The target was a methyltransferase from Solitalea, or possibly one domain of that enzyme, and the binder was a 120-residue nanobody (VHH).

Target sequence: MNNSSAAFDYFSSNKLFDSLYSLKTQQLSGKHWTPMAVAQKASAFLAADPGSKILDIGSGVGKFCFIAANLFEKNVFCGIEQRKELINEAEKVKLILEIENVSFIHGDFTKLNFDHYQHFYFYNSFFENLVEDEDYLIDNNATNSGLYQHYTDELHKMLNGRPSGTKVATYQSDHYEIPVGYQLLESHFNKKLNFWLKK

Starting binder sequence: QVQLQESGGGLVQPGGSLRLSCAASGSIFSVDVNGWYRQDPGKGRELVALILGNGIAHYAGSVKGRFTISRDNAKNTVYLEMSSLKPEDTAVYYCNAIVLGPDGEVGAFWGQGTQVTVSS

Predicted starting complex, target first:
Amino acid sequence: MNNSSAAFDYFSSNKLFDSLYSLKTQQLSGKHWTPMAVAQKASAFLAADPGSKILDIGSGVGKFCFIAANLFEKNVFCGIEQRKELINEAEKVKLILEIENVSFIHGDFTKLNFDHYQHFYFYNSFFENLVEDEDYLIDNNATNSGLYQHYTDELHKMLNGRPSGTKVATYQSDHYEIPVGYQLLESHFNKKLNFWLKK
Amino acid sequence: QVQLQESGGGLVQPGGSLRLSCAASGSIFSVDVNGWYRQDPGKGRELVALILGNGIAHYAGSVKGRFTISRDNAKNTVYLEMSSLKPEDTAVYYCNAIVLGPDGEVGAFWGQGTQVTVSS
Repeated sequence: MNNSSAAFDYFSSNKLFDSLYSLKTQQLSGKHWTPMAVAQKASAFLAADPGSKILDIGSGVGKFCFIAANLFEKNVFCGIEQRKELINEAEKVKLILEIENVSFIHGDFTKLNFDHYQHFYFYNSFFENLVEDEDYLIDNNATNSGLYQHYTDELHKMLNGRPSGTKVATYQSDHYEIPVGYQLLESHFNKKLNFWLKK
Repeated sequence: QVQLQESGGGLVQPGGSLRLSCAASGSIFSVDVNGWYRQDPGKGRELVALILGNGIAHYAGSVKGRFTISRDNAKNTVYLEMSSLKPEDTAVYYCNAIVLGPDGEVGAFWGQGTQVTVSS
């Protein structure tokens, strides 16, 4: 099942888990971090196939990945994140937790080969174009609408190329990223978390 | 380049107390987080206590209320105060330091360990 019985009061609440990160980084938790209950629900859907690899697109500080990996030892969770500061925080927490079925990629997901991953988690479709959000740590010089549309279009194309049986969980998405070939199976947390299956 | 040396382990009766020390030297200004871990031979290492850069401490559920982690920056030393010790606390205790470099590199440095044995 999960970790040794002695270990992990920091998986017991958002507050305890989030305290593993620097105070500066914690300022982002309310708007940009997957809540623990959401991560638990989403990972149960995505990790149903033992041994599968799940990609967290825009993984931030890795919170979804850590919570999911703690629950599903037989699966591998990979996060991709463009903001190096957040990757550094995720790698720090990985060292603290000593969780082995998690990895992180510092990079642009539009250049990543999705063929290595079976299922996908996606939260916050507003990448660098969230400059209006005071908690956002990246450079505010980016063109908001152009970047949002670019990443939305690229994610749509990449998900469209996935085989039948691909599962996607979206949290607080506007659904433009999800191609027509995906069927909505379930909605949770007042329709903020949605489970999709490619037909 | 952080060197860590644990001390203060030993044999103690159930209900007893020990204070572990972890002295740091080298590039200590880059240390962000200190932790105490413990391990029985042939088993996985488990986190016992953690102290973050801002002074907030975390504890494993099995030691919460009995163990206290603290850091003395003037002495470059991290402590683990252990009280109400139980036979299941028997282990080699390791301290560590998590270092954040100027380029965002993250590394962990470990001490050699100190044995704690709780038995009649």

The site comprised two helical stretches of the target, one bearing Ser19, Leu20 and Leu23 and the other running from Lys84 to Ile96, together with loop residues including Phe8, Tyr10 and Glu98. Residues are numbered sequentially along each chain, not by an antibody scheme. All structures and effects on binding were computed from predictions of the interface, and none was measured.

In the starting design, the binder's CDR3 lay against the target from Asn88 to Ile96, and its CDR2 reached Ser19, Leu20, Leu23 and Ile96. Binder Asp32 in CDR1 formed a salt bridge with target Lys92, and framework Arg45 formed another with target Glu98. A script chose the replacements, applying each to the best design so far, initially the starting design.

Trial 1 evaluated A108Q in CDR3, and the predicted verdict was a large loss. Binder Ala108 had rested against target Leu95, whereas the glutamine variant could not be placed on the target with confidence. A methyl group suits close contact with a leucine, and the longer, polar glutamine probably crowded that spot. Alanine was retained.

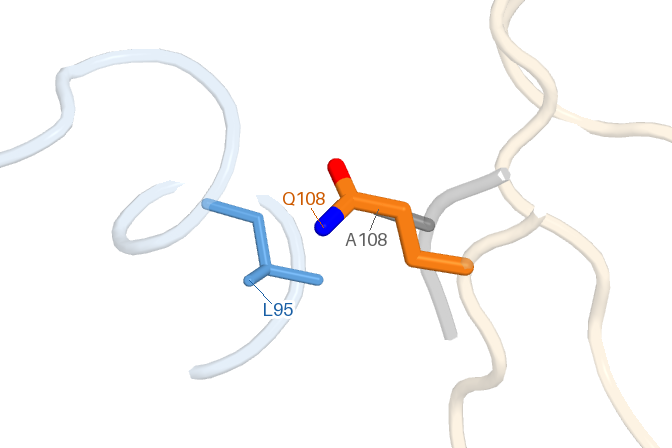
A108Q is shown beside target Leu95, with the old side chain in gray, the new one in orange and the target in blue. Here and below, any dashes link polar atoms that lie close in one sampled model; the text follows the consensus of the predictions, so the two can differ.

In trial 2, the predicted affinity of the CDR3 variant D103T was about the same as that of the starting design. Binder Asp103 had only grazed target Lys84 and Asn88, and threonine made no consistent contact. The hydrogen bond from the backbone of binder Gly104 to target Asn88 also disappeared, at no evident cost. The aspartate's charge seemed to contribute little, and the replacement was not adopted.

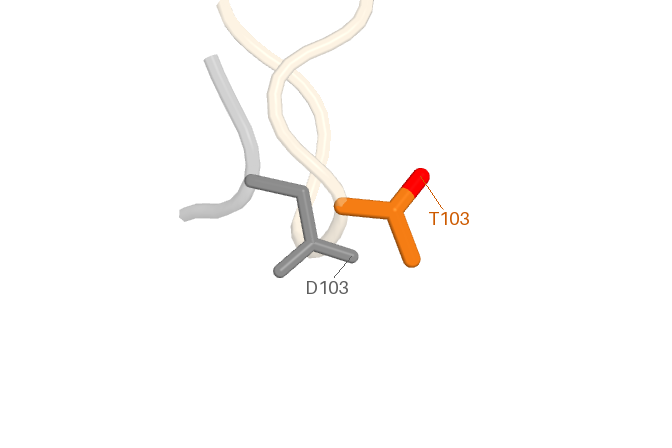
The D103T replacement is shown, with no target residue near enough to be drawn.

In trial 3, the CDR2 variant Y59A was predicted to keep roughly the same affinity. Binder Tyr59 had brushed target Asp9, and alanine was similarly marginal beside target Phe8. Binder Leu47 also lost its packing against target Tyr10. That a whole aromatic ring could be removed with so little effect suggested a peripheral position. The starting design remained the best so far.

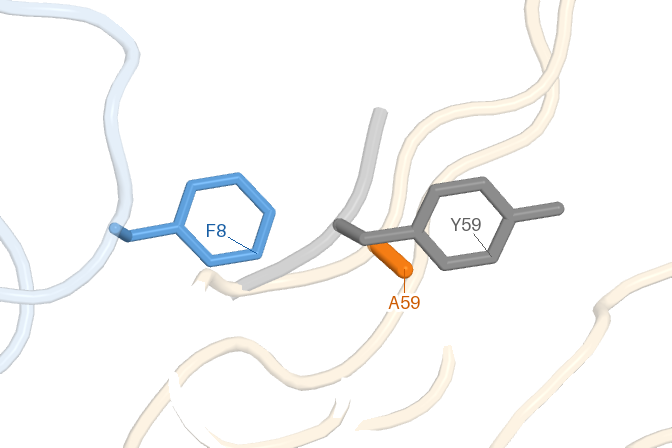
Y59A is shown beside target Phe8.

Trial 4 tested V33D in CDR1, with a large loss as the computed result. Binder Val33 had made only slight contact with target Lys92 and Ile96, yet the aspartate variant had no reliable binding pose. Although a nearby lysine might seem to invite an acid, the likely cost was burying a charge beside the isoleucine or disturbing the CDR1 loop. Valine stayed.

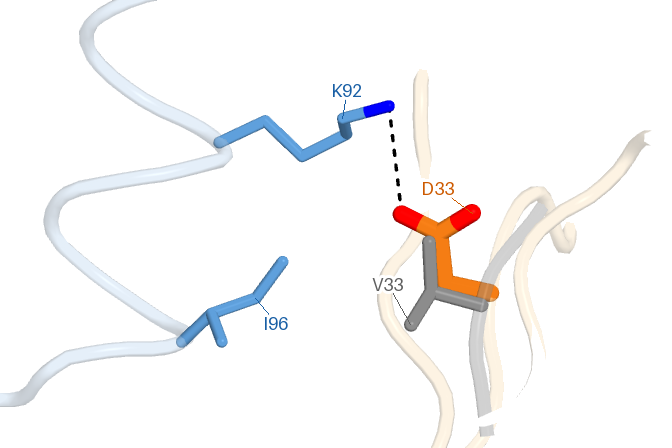
V33D is shown with target Lys92 and Ile96.

In trial 5, the CDR2 variant N54V appeared in the prediction to have lower affinity than the starting design. Binder Asn54 had packed against target Leu23, and with valine the placement of the binder became uncertain. A hydrophobic side chain would ordinarily suit a leucine, so the contact did not explain the loss. Asparagine may support a loop conformation that a β-branched residue adopts poorly. The replacement was discarded.

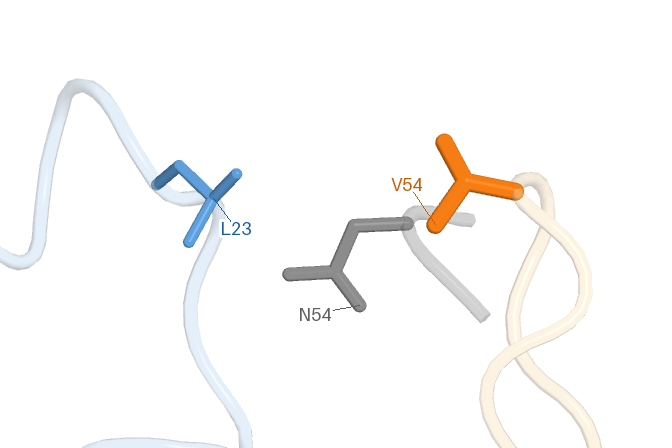
N54V is shown next to target Leu23.

In trial 6, the CDR3 variant I98Y was predicted to lose much of its affinity. Binder Ile98 had sat against both Leu95 and Ile96 of the target, matching aliphatic side chains to one another. No dependable complex emerged with tyrosine, whose rigid ring and hydroxyl were probably too bulky for that space. Isoleucine was kept.

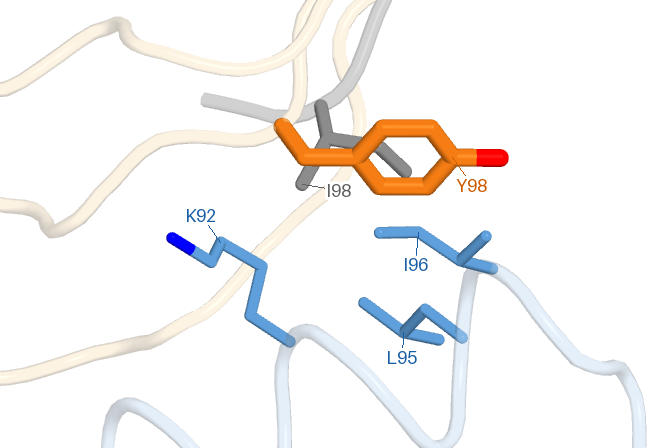
I98Y is shown among target Lys92, Leu95 and Ile96.

Trial 7 examined N34M in CDR1, and the modelled outcome was a large loss. Binder Asn34 had no persistent contact with the target, but the methionine variant still lacked a trustworthy pose. The contacts offered no explanation. Asparagine may have helped to support the binding loops from within the nanobody, and it was left in place.

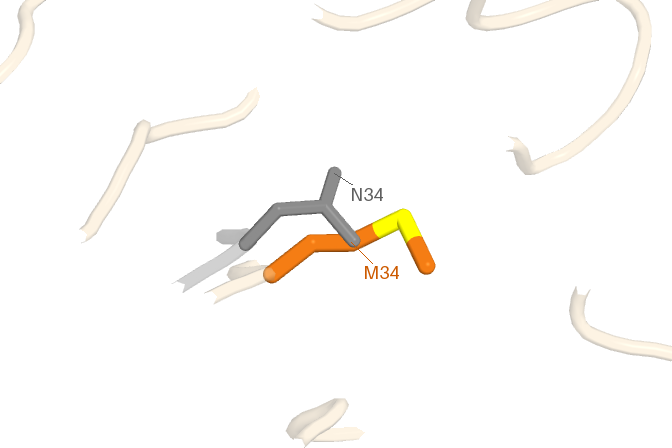
The N34M replacement is shown, with no target residue close enough to appear.

In trial 8, the computed affinity of the CDR2 variant N54I was lower than that of the starting design. Binder Asn54 had lain against target Leu23, and isoleucine, like valine, left the binder without a well-defined placement. Both replacements were hydrophobic and β-branched, which was consistent with a need for asparagine's polarity or backbone preferences. This replacement was also set aside.

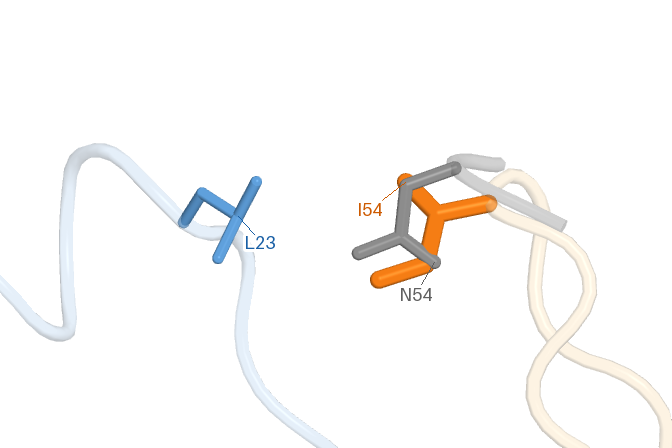
N54I is shown next to target Leu23.

In trial 9, the CDR3 variant V106D was predicted to lose affinity by a wide margin. Binder Val106 had nestled among target Glu91, Lys92 and Leu95, where it could meet the leucine and the hydrocarbon portions of the two charged residues. The aspartate variant yielded no convincing pose. It presumably gave up that nonpolar contact while bringing a negative charge close to Glu91. The starting design still stood.

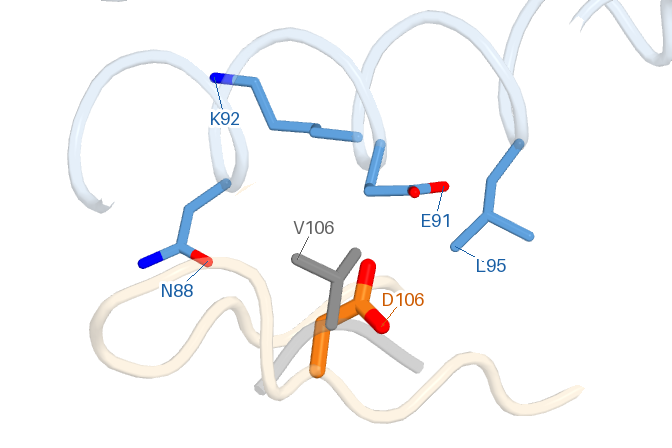
V106D is shown with target Asn88, Glu91, Lys92 and Leu95, with the variant laid onto the earlier design's pose.

Trial 10 evaluated G104N in CDR3, and the predicted verdict was a large gain. Binder Gly104 had offered only a backbone hydrogen bond to target Asn88. Asparagine hydrogen-bonded to Asn88, packed against target Lys84 and bonded to that lysine through its backbone, while neighboring binder Glu105 gained a salt bridge with Lys84. The small amide apparently suited this polar part of the helix and helped to anchor the loop. That seemed to outweigh the loss of binder His58's hydrogen bond to target Ser19 and of binder Val106's contact with target Leu95. The G104N variant became the best design so far.

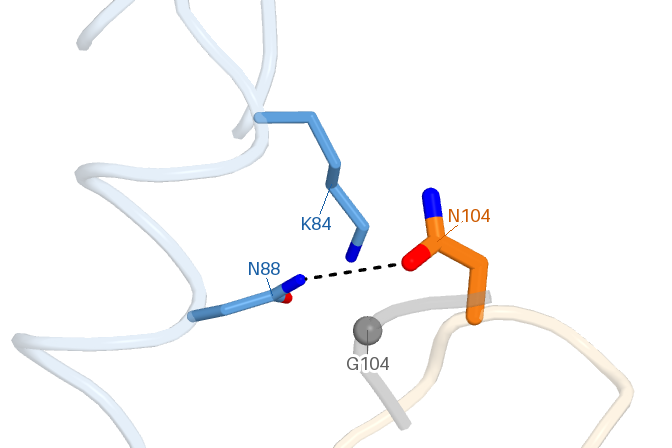
G104N is shown with target Lys84 and Asn88.

In trial 11, the CDR2 variant Y59F had about the same modelled affinity as the best design so far. Binder Tyr59 now skimmed target Phe8, and phenylalanine made equally slight contact with target Tyr10. The hydroxyl therefore seemed dispensable, as the whole ring had earlier. The replacement was not carried forward.

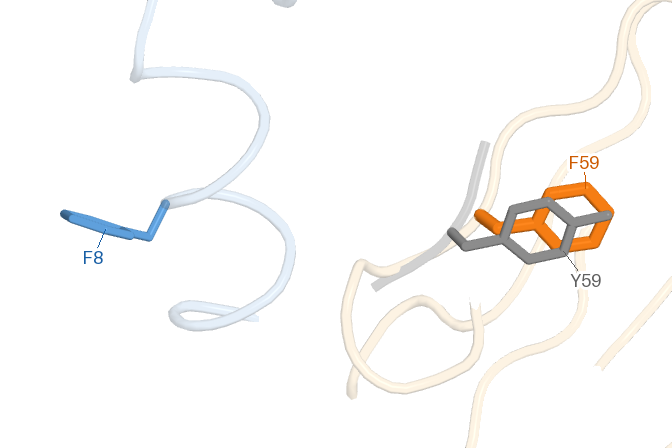
Y59F is shown beside target Phe8.

In trial 12, the CDR1 variant D32M was predicted to gain affinity. In the G104N design, binder Asp32 no longer formed its original salt bridge and only grazed target Lys92. Methionine packed against that lysine, plausibly along its hydrocarbon stem, which may have been worth more than a poorly engaged charge. Elsewhere, binder His58 gained a hydrogen bond to target Tyr10. Binder Tyr37 lost its hydrogen bond to the backbone of target Ile96 and its contact with target Glu98, and binder Val106 no longer packed against Lys92. D32M joined G104N in the best design so far.

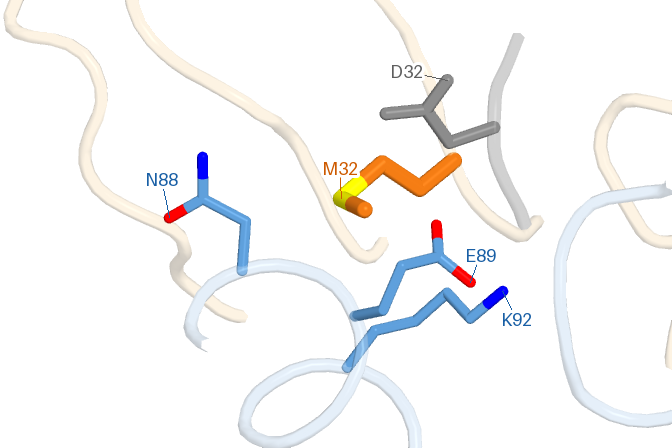
D32M is shown with target Asn88, Glu89 and Lys92.

Trial 13 tested Y59R in CDR2, and the computed verdict was neutral. Binder Tyr59 had lightly touched target Ala7 and Phe8, and arginine remained at the fringe of Phe8, while binder His58 picked up a contact with target Leu20. Small, aromatic and positively charged replacements had all made little difference here, as expected at the edge of an interface. Tyrosine was retained.

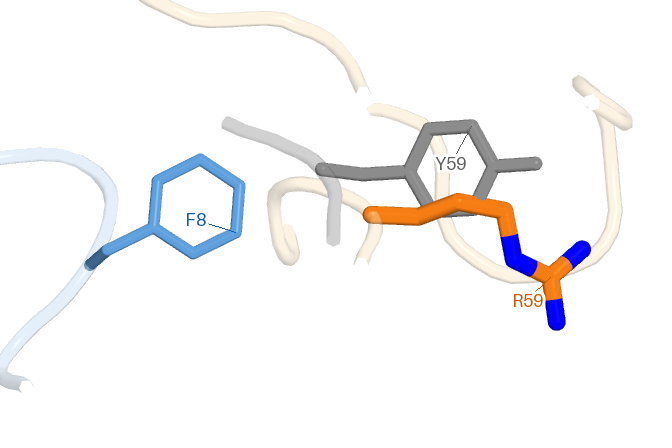
Y59R is shown beside target Phe8.

In trial 14, the predicted affinity of the CDR3 variant V106R was far below that of the best design so far. Binder Val106 had been lodged against target Asn88 and Glu91. With arginine, the binder adopted a different pose, in which the new residue contacted target Ile178 and Trp196 and hydrogen-bonded to the backbones of target Ile178 and Tyr182. These contacts lay outside the original site and did not signify a better fit. Since both aspartate and arginine had fared badly, the position seemed to need a compact, uncharged side chain. Valine was kept.

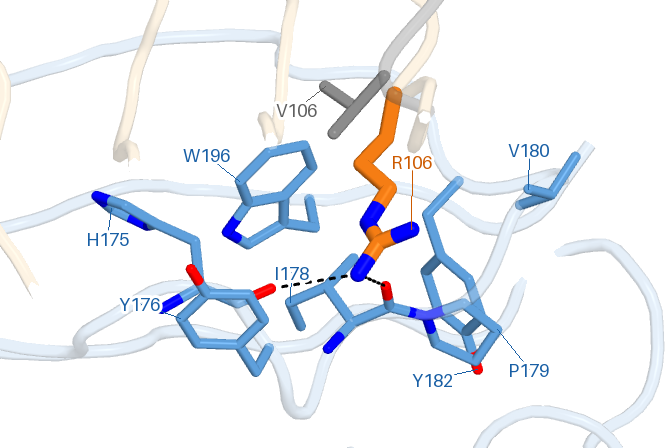
V106R is shown with target residues including Ile178, Tyr182 and Trp196, with the old binder laid onto the new pose.

In trial 15, the CDR3 variant G107R was predicted to gain affinity. Both glycine and arginine made only marginal contact with target Leu95, so direct contact did not account for the gain. Binder Tyr37 recovered its hydrogen bond to the backbone of target Ile96, and binder His58 packed against target Leu20 while losing contact with target Phe8. Replacing the flexible glycine may have steadied CDR3 and adjusted how the binder sat. The replacement was adopted.

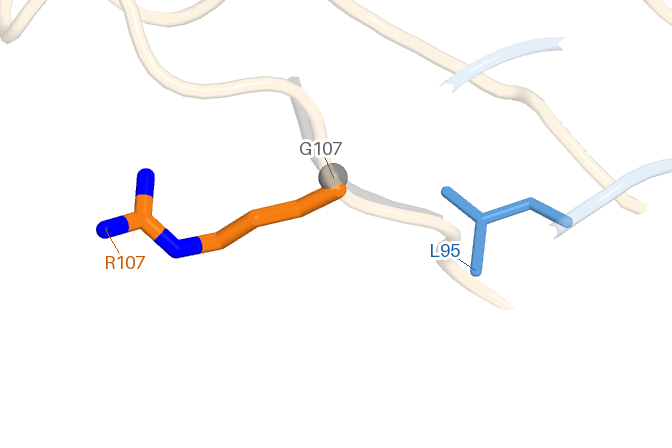
G107R is shown beside target Leu95.

The best design overall combined D32M, G104N and G107R. Its predicted binding was far better than that of the starting design, and its interface was modelled with confidence.

Final binder sequence: QVQLQESGGGLVQPGGSLRLSCAASGSIFSVMVNGWYRQDPGKGRELVALILGNGIAHYAGSVKGRFTISRDNAKNTVYLEMSSLKPEDTAVYYCNAIVLGPDNEVRAFWGQGTQVTVSS

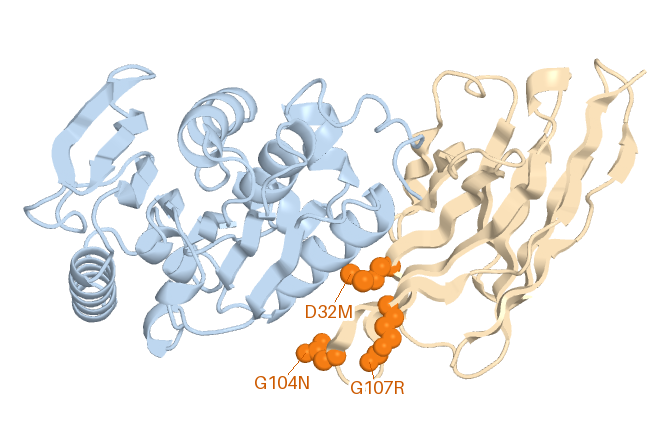
The whole final complex is shown with the target in pale blue, the binder in pale orange and the side chains that differ from the start as orange spheres.

The predictions favored a binder that covered target Lys92, Leu95 and Ile96 with closely fitting nonpolar side chains: methionine at binder position 32, valine at 33 and 106, isoleucine at 98 and alanine at 108. At target Lys84 and Asn88 they favored polar partners, with binder Asn104 supplying hydrogen bonds and binder Glu105 a salt bridge. Binder Tyr37, Arg45, Leu47, Leu50, His58 and Ala60 completed the modelled interface, although none was varied.

The predictions also favored keeping asparagine at binder positions 34 and 54 and placing arginine at 107, probably for indirect reasons, while positions 59 and 103 tolerated the replacements tried. They disfavored an acid at 33, either charge at 106, a bulkier side chain at 34, 98 or 108, and β-branched hydrophobic residues at 54.